How does an antibody hold a surface that is partly oily and partly polar? This site, on a HigA-family addiction module antidote protein from Roseococcus, offers aliphatic and aromatic side chains on its helices, charged groups among them, and a short loop with backbone available for hydrogen bonding. A binder must cover the oily parts without leaving polar groups stranded away from water.

Target sequence: MEPFLPRRPLRTPGEVLAHLFMAPLGLSGKRLAAELGVPRSRVTDILHGARGITARTAILLGQRFGNSPEFWLRLQMYHDLAVARRAMTPPPMPRPAPRPEIRLAAPPAG

Starting antibody Fv: VH: EVKLVESGGGLVKPGGSLKLSCAASGFTISKHIMSWVRQTPEKRLEWVVSILLSDYPFYLDSVKGRFTVSRDNARNILYLQMTSLRSEDTAMYFCARAGYHGGKNDGGFDVWGAGTSVTVSS VL: DVLMTQTPLSLPVSLGDQASISCRSSQTDPFLRPLMQVDWFLQKPGQSPKLLIYKNSNRFSGVPDRFSGSGSGTDFTLKISRVEAEDLGVYYCFQHMIYPRTFGGGTKLEIK

Folding the sequences together gives this model.
């Protein structure tokens, strides 16, 4: 099977797992869960974006696909930041602290 | 002394077969991801296949179905069985060891053999 | 497939010069791009490749500190602060984050 190139940017770690790792191998979520030794619901939830990749799962994925656990964890980290940034309004500009009032005797115009 | 020695290359006609061997010493091949990388006459390096600790292989698409990687852990030898050879398979074939995380992750090829030459020509 | 484009193809230098070699990844997806990492190899004439730099910037054991790697996203650079005769040969970058694993086309470092 030829590698599948998605038409839009990938948005979740589950989409990366599905499109770039599983689809080229014809690997189902059921088969992957069996190979990793985890419940099927864990893989299904990751694929659907309902569950994040933990360090333990990242190690298992690295063992299965030959990449580093850090690849999967960084993927999850960038996803979490993107979600959080989208949910947050831009941070308000910090209000400048009021300066201590300095009372100067201004000379009269003259 | 960590060392990889490839053998089994040669001249073969298109459609032919060869089996390459890579004898490892100074480390245990079952503890590392092992790979075959080839260098074309134009000096381009091309990853061909990696075999994971689980023995699961990942192949370059153009060799899938024609090449089979395997290893004999008792003899510490990595193999590449090549069939249906084409002129574009002509290359120097290197055996390489993954260096990341004690060999558990692909890449960081920290040990390479000297290579064995494969020529596919009419 | 992730294409790794190296520039220049040939880099003539004098001994003692600084040299800079570029490797550009075709992986532009904003989600994957920050995850890309490259290894760098040197192949001297008549030899097999040798690892110089792994994960963008980490020098492999025994590699002199005149070699440095940098970069992120799509752009990666190998620098040699003072070229010595033993540094001549062909340099390759390599990505192994996504299958198939791919090398750059090579940059030949040679004497002017």
């Amino acid at each position: 099977m030829e590698p599948f190139l998605p038409r839009r940017p990938l948005r979740t770690p589950g989409e990366v797992l599905a499109h770039l790792f599983m689809a080229p191998l014809g690997l189902s979520g059921k088969r992957l869960a069996a190979e990793l030794g985890v419940p099927r619901s864990r893989v299904t939830d990751i694929l659907h974006g309902a569950r994040g990749i933990t360090a333990r799962t990242a190690i298992l994925l690295g063992q299965r696909f030959g990449n580093s656990p850090e690849f999967w964890l960084r993927l999850q980290m960038y996803h979490d930041l993107a979600v959080a940034r989208r949910a947050m309004t831009p941070p308000p500009m910090p209000r400048p602290a009021p300066r201590p009032e300095i009372r100067l005797a201004a000379p009269p115009a003259g | 002394e960590v060392k990889l020695v490839e053998s089994g290359g040669g001249l073969v006609k298109p459609g032919g077969s060869l089996k390459l061997s890579c004898a490892a010493s100074g480390f245990t091949i079952s503890k590392h991801i092992m790979s075959w990388v080839r260098q074309t006459p134009e000096k381009r390096l091309e990853w061909v296949v990696s075999i994971l600790l689980s023995d699961y292989p990942f192949y370059l698409d153009s060799v899938k179905g024609r090449f089979t990687v395997s290893r004999d852990n008792a003899r510490n030898i990595l193999y590449l069985q090549m069939t249906s050879l084409r002129s574009e398979d002509t290359a120097m074939y290197f055996c390489a060891r993954a260096g990341y995380h004690g060999g558990k992750n692909d890449g960081g090829f920290d040990v390479w053999g000297a290579g064995t030459s494969v020529t596919v020509s009419s | 497939d992730v294409l790794m484009t190296q520039t220049p193809l040939s880099l003539p230098v004098s001994l003692g010069d600084q040299a800079s070699i570029s490797c550009r990844s075709s992986q532009t997806d904003p989600f994957l791009r920050p995850l890309m990492q490259v290894d760098w190899f040197l192949q001297k004439p008549g030899q097999s490749p040798k690892l110089l730099i792994y994960k963008n910037s980490n020098r492999f054991s025994g590699v002199p500190d005149r070699f440095s790697g940098s970069g992120s996203g799509t752009d990666f650079t190998l620098k040699i602060s003072r070229v010595e005769a033993e540094d001549l040969g062909v340099y390759y970058c390599f990505q192994h984050m996504i299958y198939p694993r791919t090398f750059g086309g090579g940059t030949k470092l040679e004497i002017k």

Residues are numbered sequentially along each chain, not by an antibody scheme. Binder residues carry the prefix VH or VL, and unprefixed residues belong to the target. All structures and binding outcomes here are computed, and none has been checked by experiment. Each trial is compared with the running best, initially the starting design.

Trial 1. VH F58, in CDR-H2, packs against L25 and F65. In what direction, if any, would VH F58Y move predicted binding?

Result: Downward. The tyrosine keeps both contacts and hydrogen bonds to R64, including its backbone, but neighboring VH Y56 loses L25 while also bonding to R64. The added polar contacts may not repay the disturbed packing.

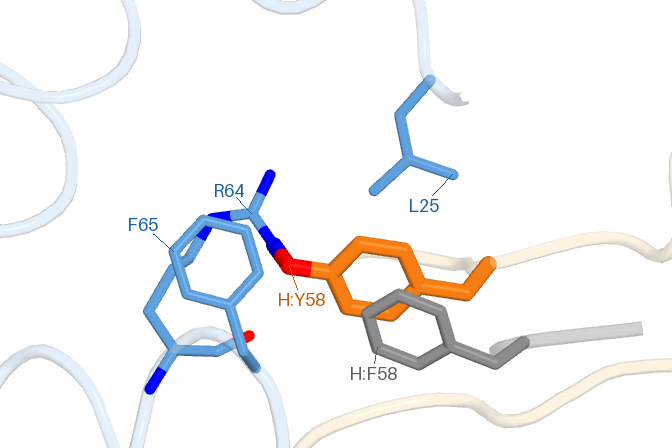
VH F58Y beside L25, R64 and F65, with the old side chain gray, the new one orange and target residues blue. These views use one predicted model apiece and draw its polar contacts as dashes; some don't hold up in repeat predictions, and the text doesn't count them.

Trial 2. VH D106, in CDR-H3, shares a backbone-to-backbone hydrogen bond with G66. Would you expect VH D106E to loosen the binder's hold?

Result: Yes, the predicted hold loosens greatly. The glutamate lies against S68, near the like charge of E70, and the G66 bond is gone. VL L35 also loses its backbone bond to R74. The extra methylene may shift the loop's seating.

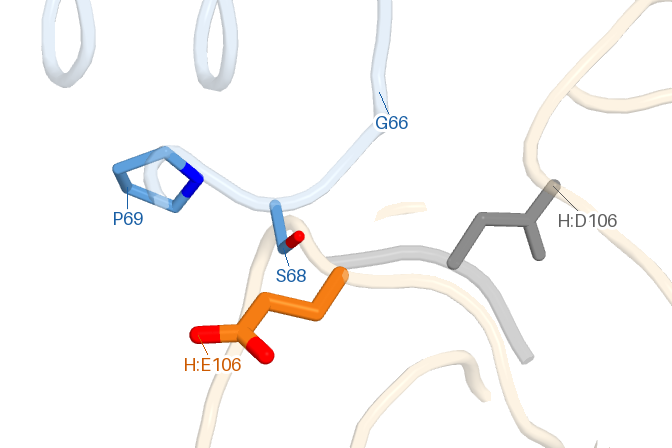
VH D106E with G66, S68 and P69.

Trial 3. VL Y99, in CDR-L3, hydrogen bonds to the backbone of F65. Does VL Y99L strengthen binding?

Result: No, predicted binding gets much weaker, and the binder has no reliable placement on the target. Leucine lacks tyrosine's reach and hydroxyl, which suggests that the bond to F65 helps position the binder.

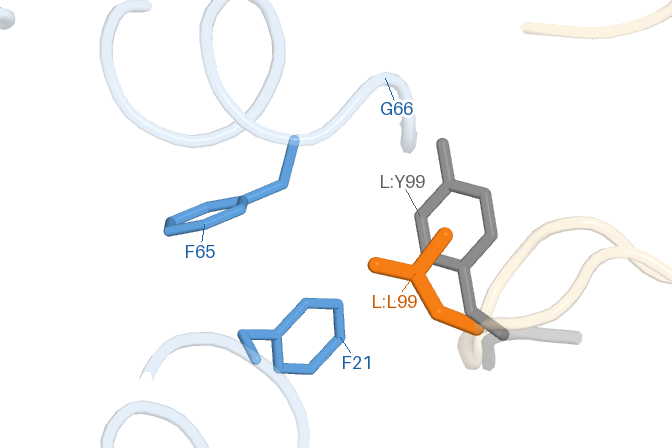
VL Y99L with F21, F65 and G66.

Trial 4. VH G107, in CDR-H3, has no consistent target contact, while in CDR-L3, VL M97 packs against F71 and VL Y99 bonds to F65. Can you tell whether VH G107N, VL M97E and VL Y99L together damage the interface?

Result: Yes, binding likely suffers. VL E97 keeps F71 and hydrogen bonds to N67 and S68, VL L99 only grazes L25 and F65, and VH N107 finds no stable partner. The drop is smaller than with VL Y99L alone, so the other mutations may partly compensate, though their shares cannot be separated.

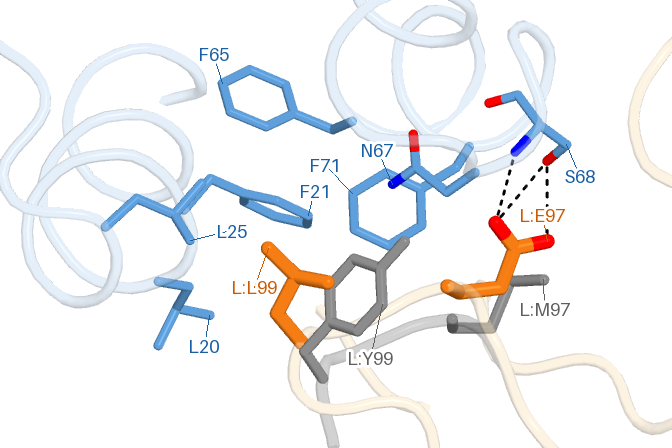
VL M97E and VL Y99L with L25, F65, N67, S68 and F71.

Trial 5. VH D106 pairs its backbone with that of G66. Statement: VH D106N would impair recognition of the target. True?

Result: True, predicted recognition is severely impaired, and no dependable binding geometry emerges. Asparagine keeps the size without the charge, whereas glutamate keeps the charge with extra length. Both lose heavily, so the position seems to need a short carboxylate, for reasons a backbone bond alone cannot explain.

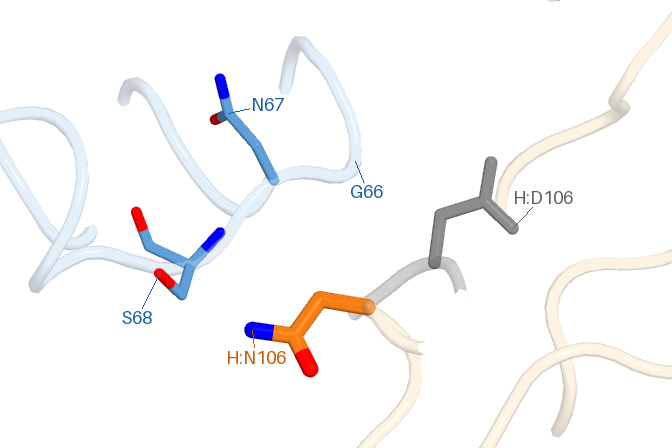
VH D106N with G66, N67 and S68.

Trial 6. VH L52, in CDR-H2, rests on F65 and G66, VH G107 has no regular partner, and VL Y99 bonds to F65. Suppose VH L52T, VH G107N and VL Y99L were introduced. What would happen to binding?

Result: It would probably weaken a great deal, and the modelled complex is too uncertain to read contacts from. Threonine offers less nonpolar surface than leucine, but VL Y99L causes a similar loss alone, so the threonine cannot be singled out.

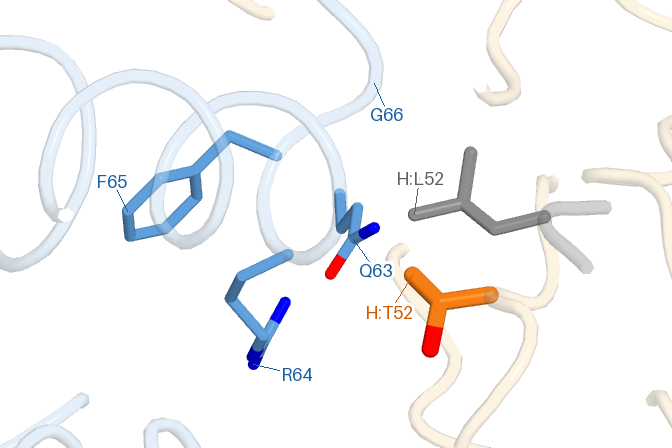
VH L52T with Q63, R64, F65 and G66.

Trial 7. VH F58 covers L25 and F65, VH G107 makes no lasting contact, and VL M97 touches F71. Which way, if any, would VH F58Y, VH G107N and VL M97E move predicted binding?

Result: Downward. VH Y58 bonds to R64, VL E97 bonds to N67 and S68, and VH N107 remains unengaged. In CDR-L1, VL D29 trades its bond to the L10 backbone for a salt bridge with R11, and VL F31 loses T12 and P13. The added polar contacts again bring no net gain, though VH F58Y alone could account for the decline.

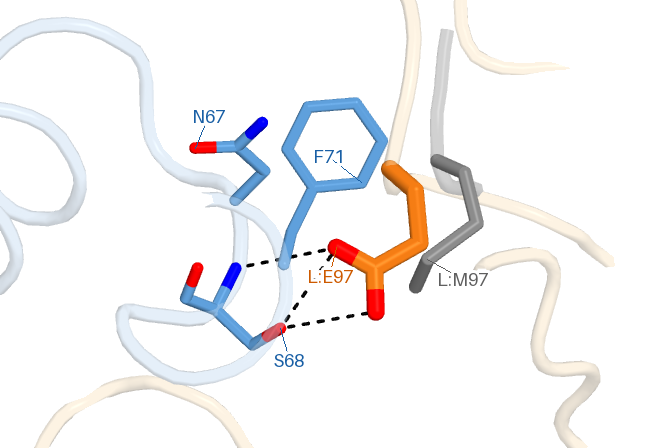
VL M97E with N67, S68 and F71.

Trial 8. VH H101, in CDR-H3, just brushes E70. In CDR-L1, VL L32 packs against V16, and VL L35 sits on F71, R74, L75 and Y78, with a backbone bond to R74. Would you expect VH H101K, VL L32F and VL L35K to loosen the hold?

Result: Yes, it is predicted to loosen sharply, leaving no trustworthy pose. A lysine on a largely oily patch beside R74 is a plausible cause, but the other two mutations could contribute.

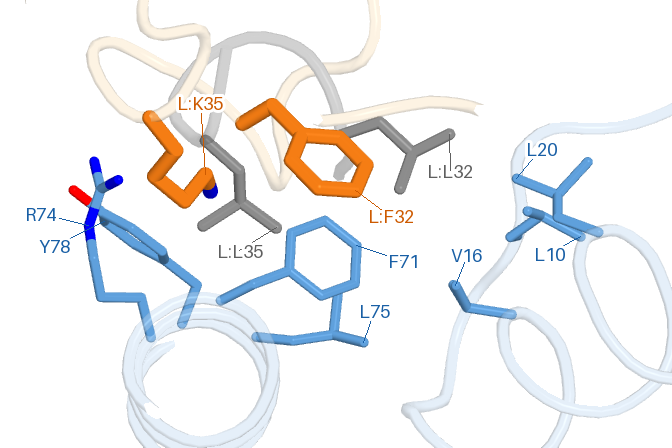
VL L32F and VL L35K, laid onto the running best's pose, with V16, L20, F71, R74, L75 and Y78.

Trial 9. VL R101, in CDR-L3, makes only glancing contact with F65 and G66. Does VL R101S strengthen binding?

Result: No, computed binding gets far weaker, and the binder's position becomes uncertain. Such light contacts do not explain the loss. The arginine may support the surrounding loops or supply a useful charge.

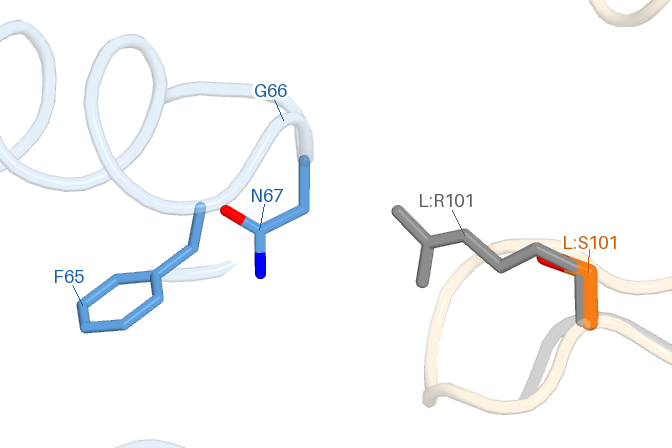
VL R101S, laid onto the running best's pose, with F65, G66 and N67.

Trial 10. VH L52 lies against F65 and G66. Can you tell whether VH L52Y damages the interface?

Result: Yes, binding likely suffers badly, with no credible docked arrangement. Glycine lets a partner come very close to the target backbone, and a tyrosine ring may be too bulky for the space that leucine fills.

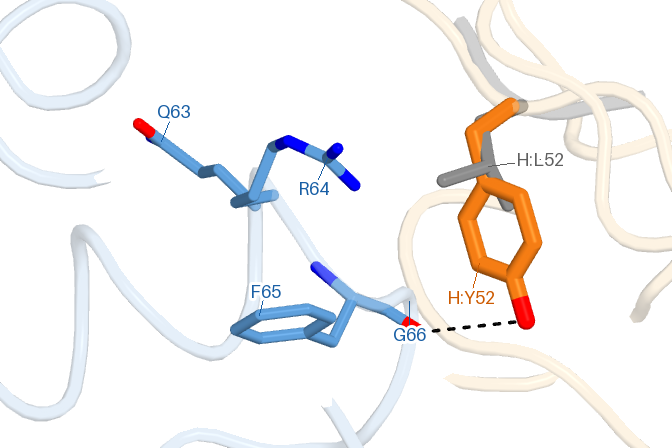
VH L52Y with Q63, R64, F65 and G66.

Trial 11. VH H101 has only its faint contact with E70. Statement: VH H101L would impair recognition of the target. True?

Result: Not true; predicted recognition improves, and VH H101L joins the running best. The leucine packs against G66 and N67. VH D106 gains a hydrogen bond to S68 despite lying near E70, and VL K55, in CDR-L2, forms a salt bridge with E70. Meanwhile VH L52 loses F65 and VH Y56 loses L25. A nonpolar side chain seems to fit this loop more snugly and let the polar partners settle around it.

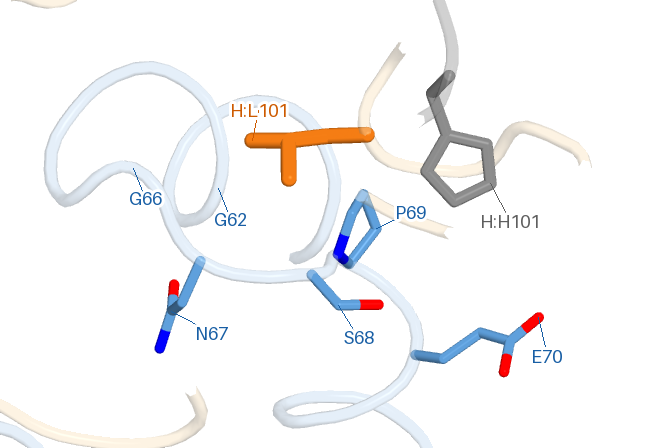
VH H101L with G66, N67, S68 and E70.

Trial 12. VH I33, in CDR-H1, touches G66. VL P34 packs against Y78, VL L35 covers F71, R74, L75 and Y78, and both bond to R74 through their backbones. Suppose VH I33M, VL P34L and VL L35I were introduced. What would happen to binding?

Result: It would likely improve, and all three are carried forward. Each new residue keeps its predecessor's contacts, and VH D106 adds packing against S68. Subtler shape matching or a less constrained CDR-L1 could be responsible, but the contacts reveal little and no single mutation can be credited.

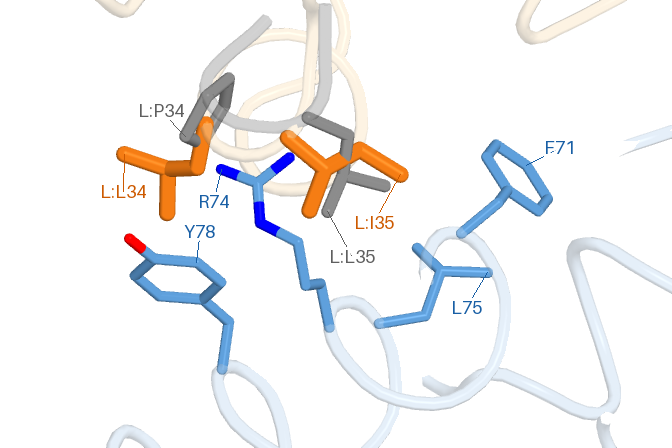
VL P34L and VL L35I with F71, R74, L75 and Y78.

Trial 13. In the running best, VL M97 packs against F71 and bonds through its backbone to N67. In what direction, if any, would VL M97E alone move predicted binding?

Result: Steeply downward. The glutamate keeps both contacts and adds hydrogen bonds to S68, but VH D106 loses its own S68 bond, VH L101 loses N67 and VH M33 loses G66. The carboxylate may compete for S68 and be costly to bury beside F71, which is consistent with its two earlier appearances in losing combinations.

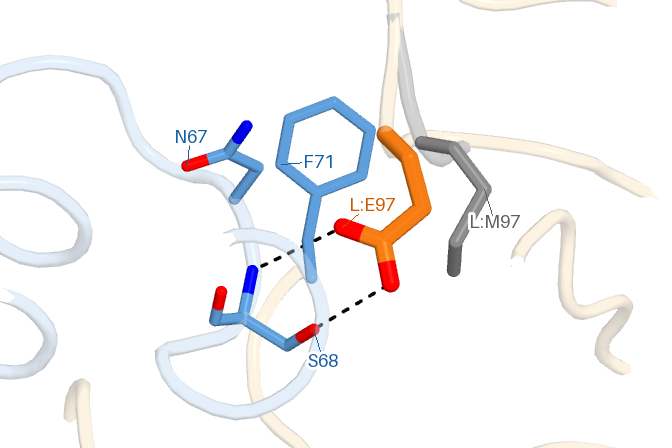
VL M97E with N67, S68 and F71.

Trial 14. VH G107 still has no consistent contact with the target. Would you expect VH G107N alone to loosen the hold?

Result: Yes, the predicted hold loosens. The asparagine now bonds to the G66 backbone, but VH L101 comes off G66 and N67, and VH D106 loses its bond to S68. Glycine probably allows a CDR-H3 shape that suits these neighbors.

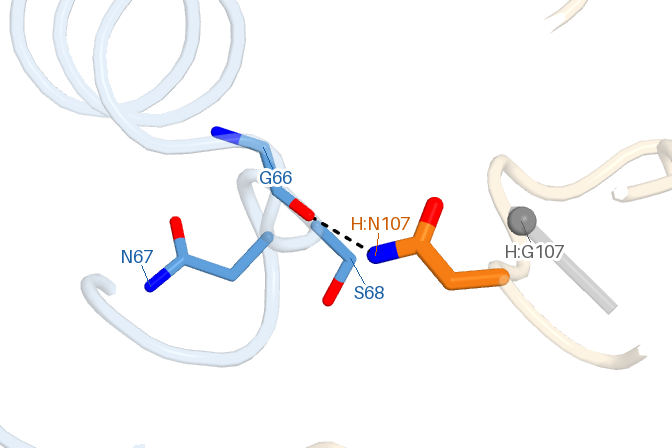
VH G107N with G66, N67 and S68.

The best design overall is the one from trial 12, carrying VH I33M, VH H101L, VL P34L and VL L35I. It is predicted to bind far better than the start, with a confidently modelled interface.

Final sequence: VH: EVKLVESGGGLVKPGGSLKLSCAASGFTISKHMMSWVRQTPEKRLEWVVSILLSDYPFYLDSVKGRFTVSRDNARNILYLQMTSLRSEDTAMYFCARAGYLGGKNDGGFDVWGAGTSVTVSS VL: DVLMTQTPLSLPVSLGDQASISCRSSQTDPFLRLIMQVDWFLQKPGQSPKLLIYKNSNRFSGVPDRFSGSGSGTDFTLKISRVEAEDLGVYYCFQHMIYPRTFGGGTKLEIK

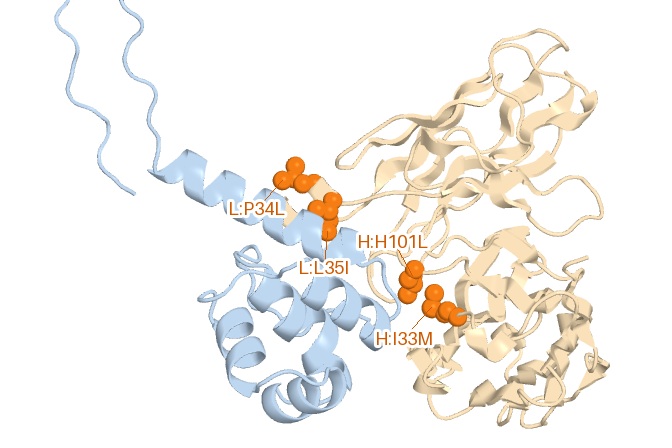
The whole final complex, with the target pale blue, the binder pale orange and side chains that differ from the start as orange spheres.

What does this target want from a binder? The predictions favor close nonpolar packing around the stretch from F65 to N67, with leucine at VH 52 and VH 101, phenylalanine at VH 58 and methionine accepted at VH 33. The helical face bearing F71, R74, L75 and Y78 suits methionine at VL 97 and aliphatic residues at VL 34 and VL 35, whose backbones bond to R74. VL P30, VL F31 and VL L32 extend the contact toward P9, H79 and V16.

The favored polar groups are precisely placed. In the final model, VH D106 bonds to S68, VL Y99 and VL R101 bond to the backbones of F65 and G66 respectively, and VL K55 pairs with E70. The predictions argue against replacing the first three, enlarging VH L52 to an aromatic ring, putting an acid at VL 97, or giving up glycine at VH 107. They also caution against adding hydrogen bonds at the expense of the packing already in place.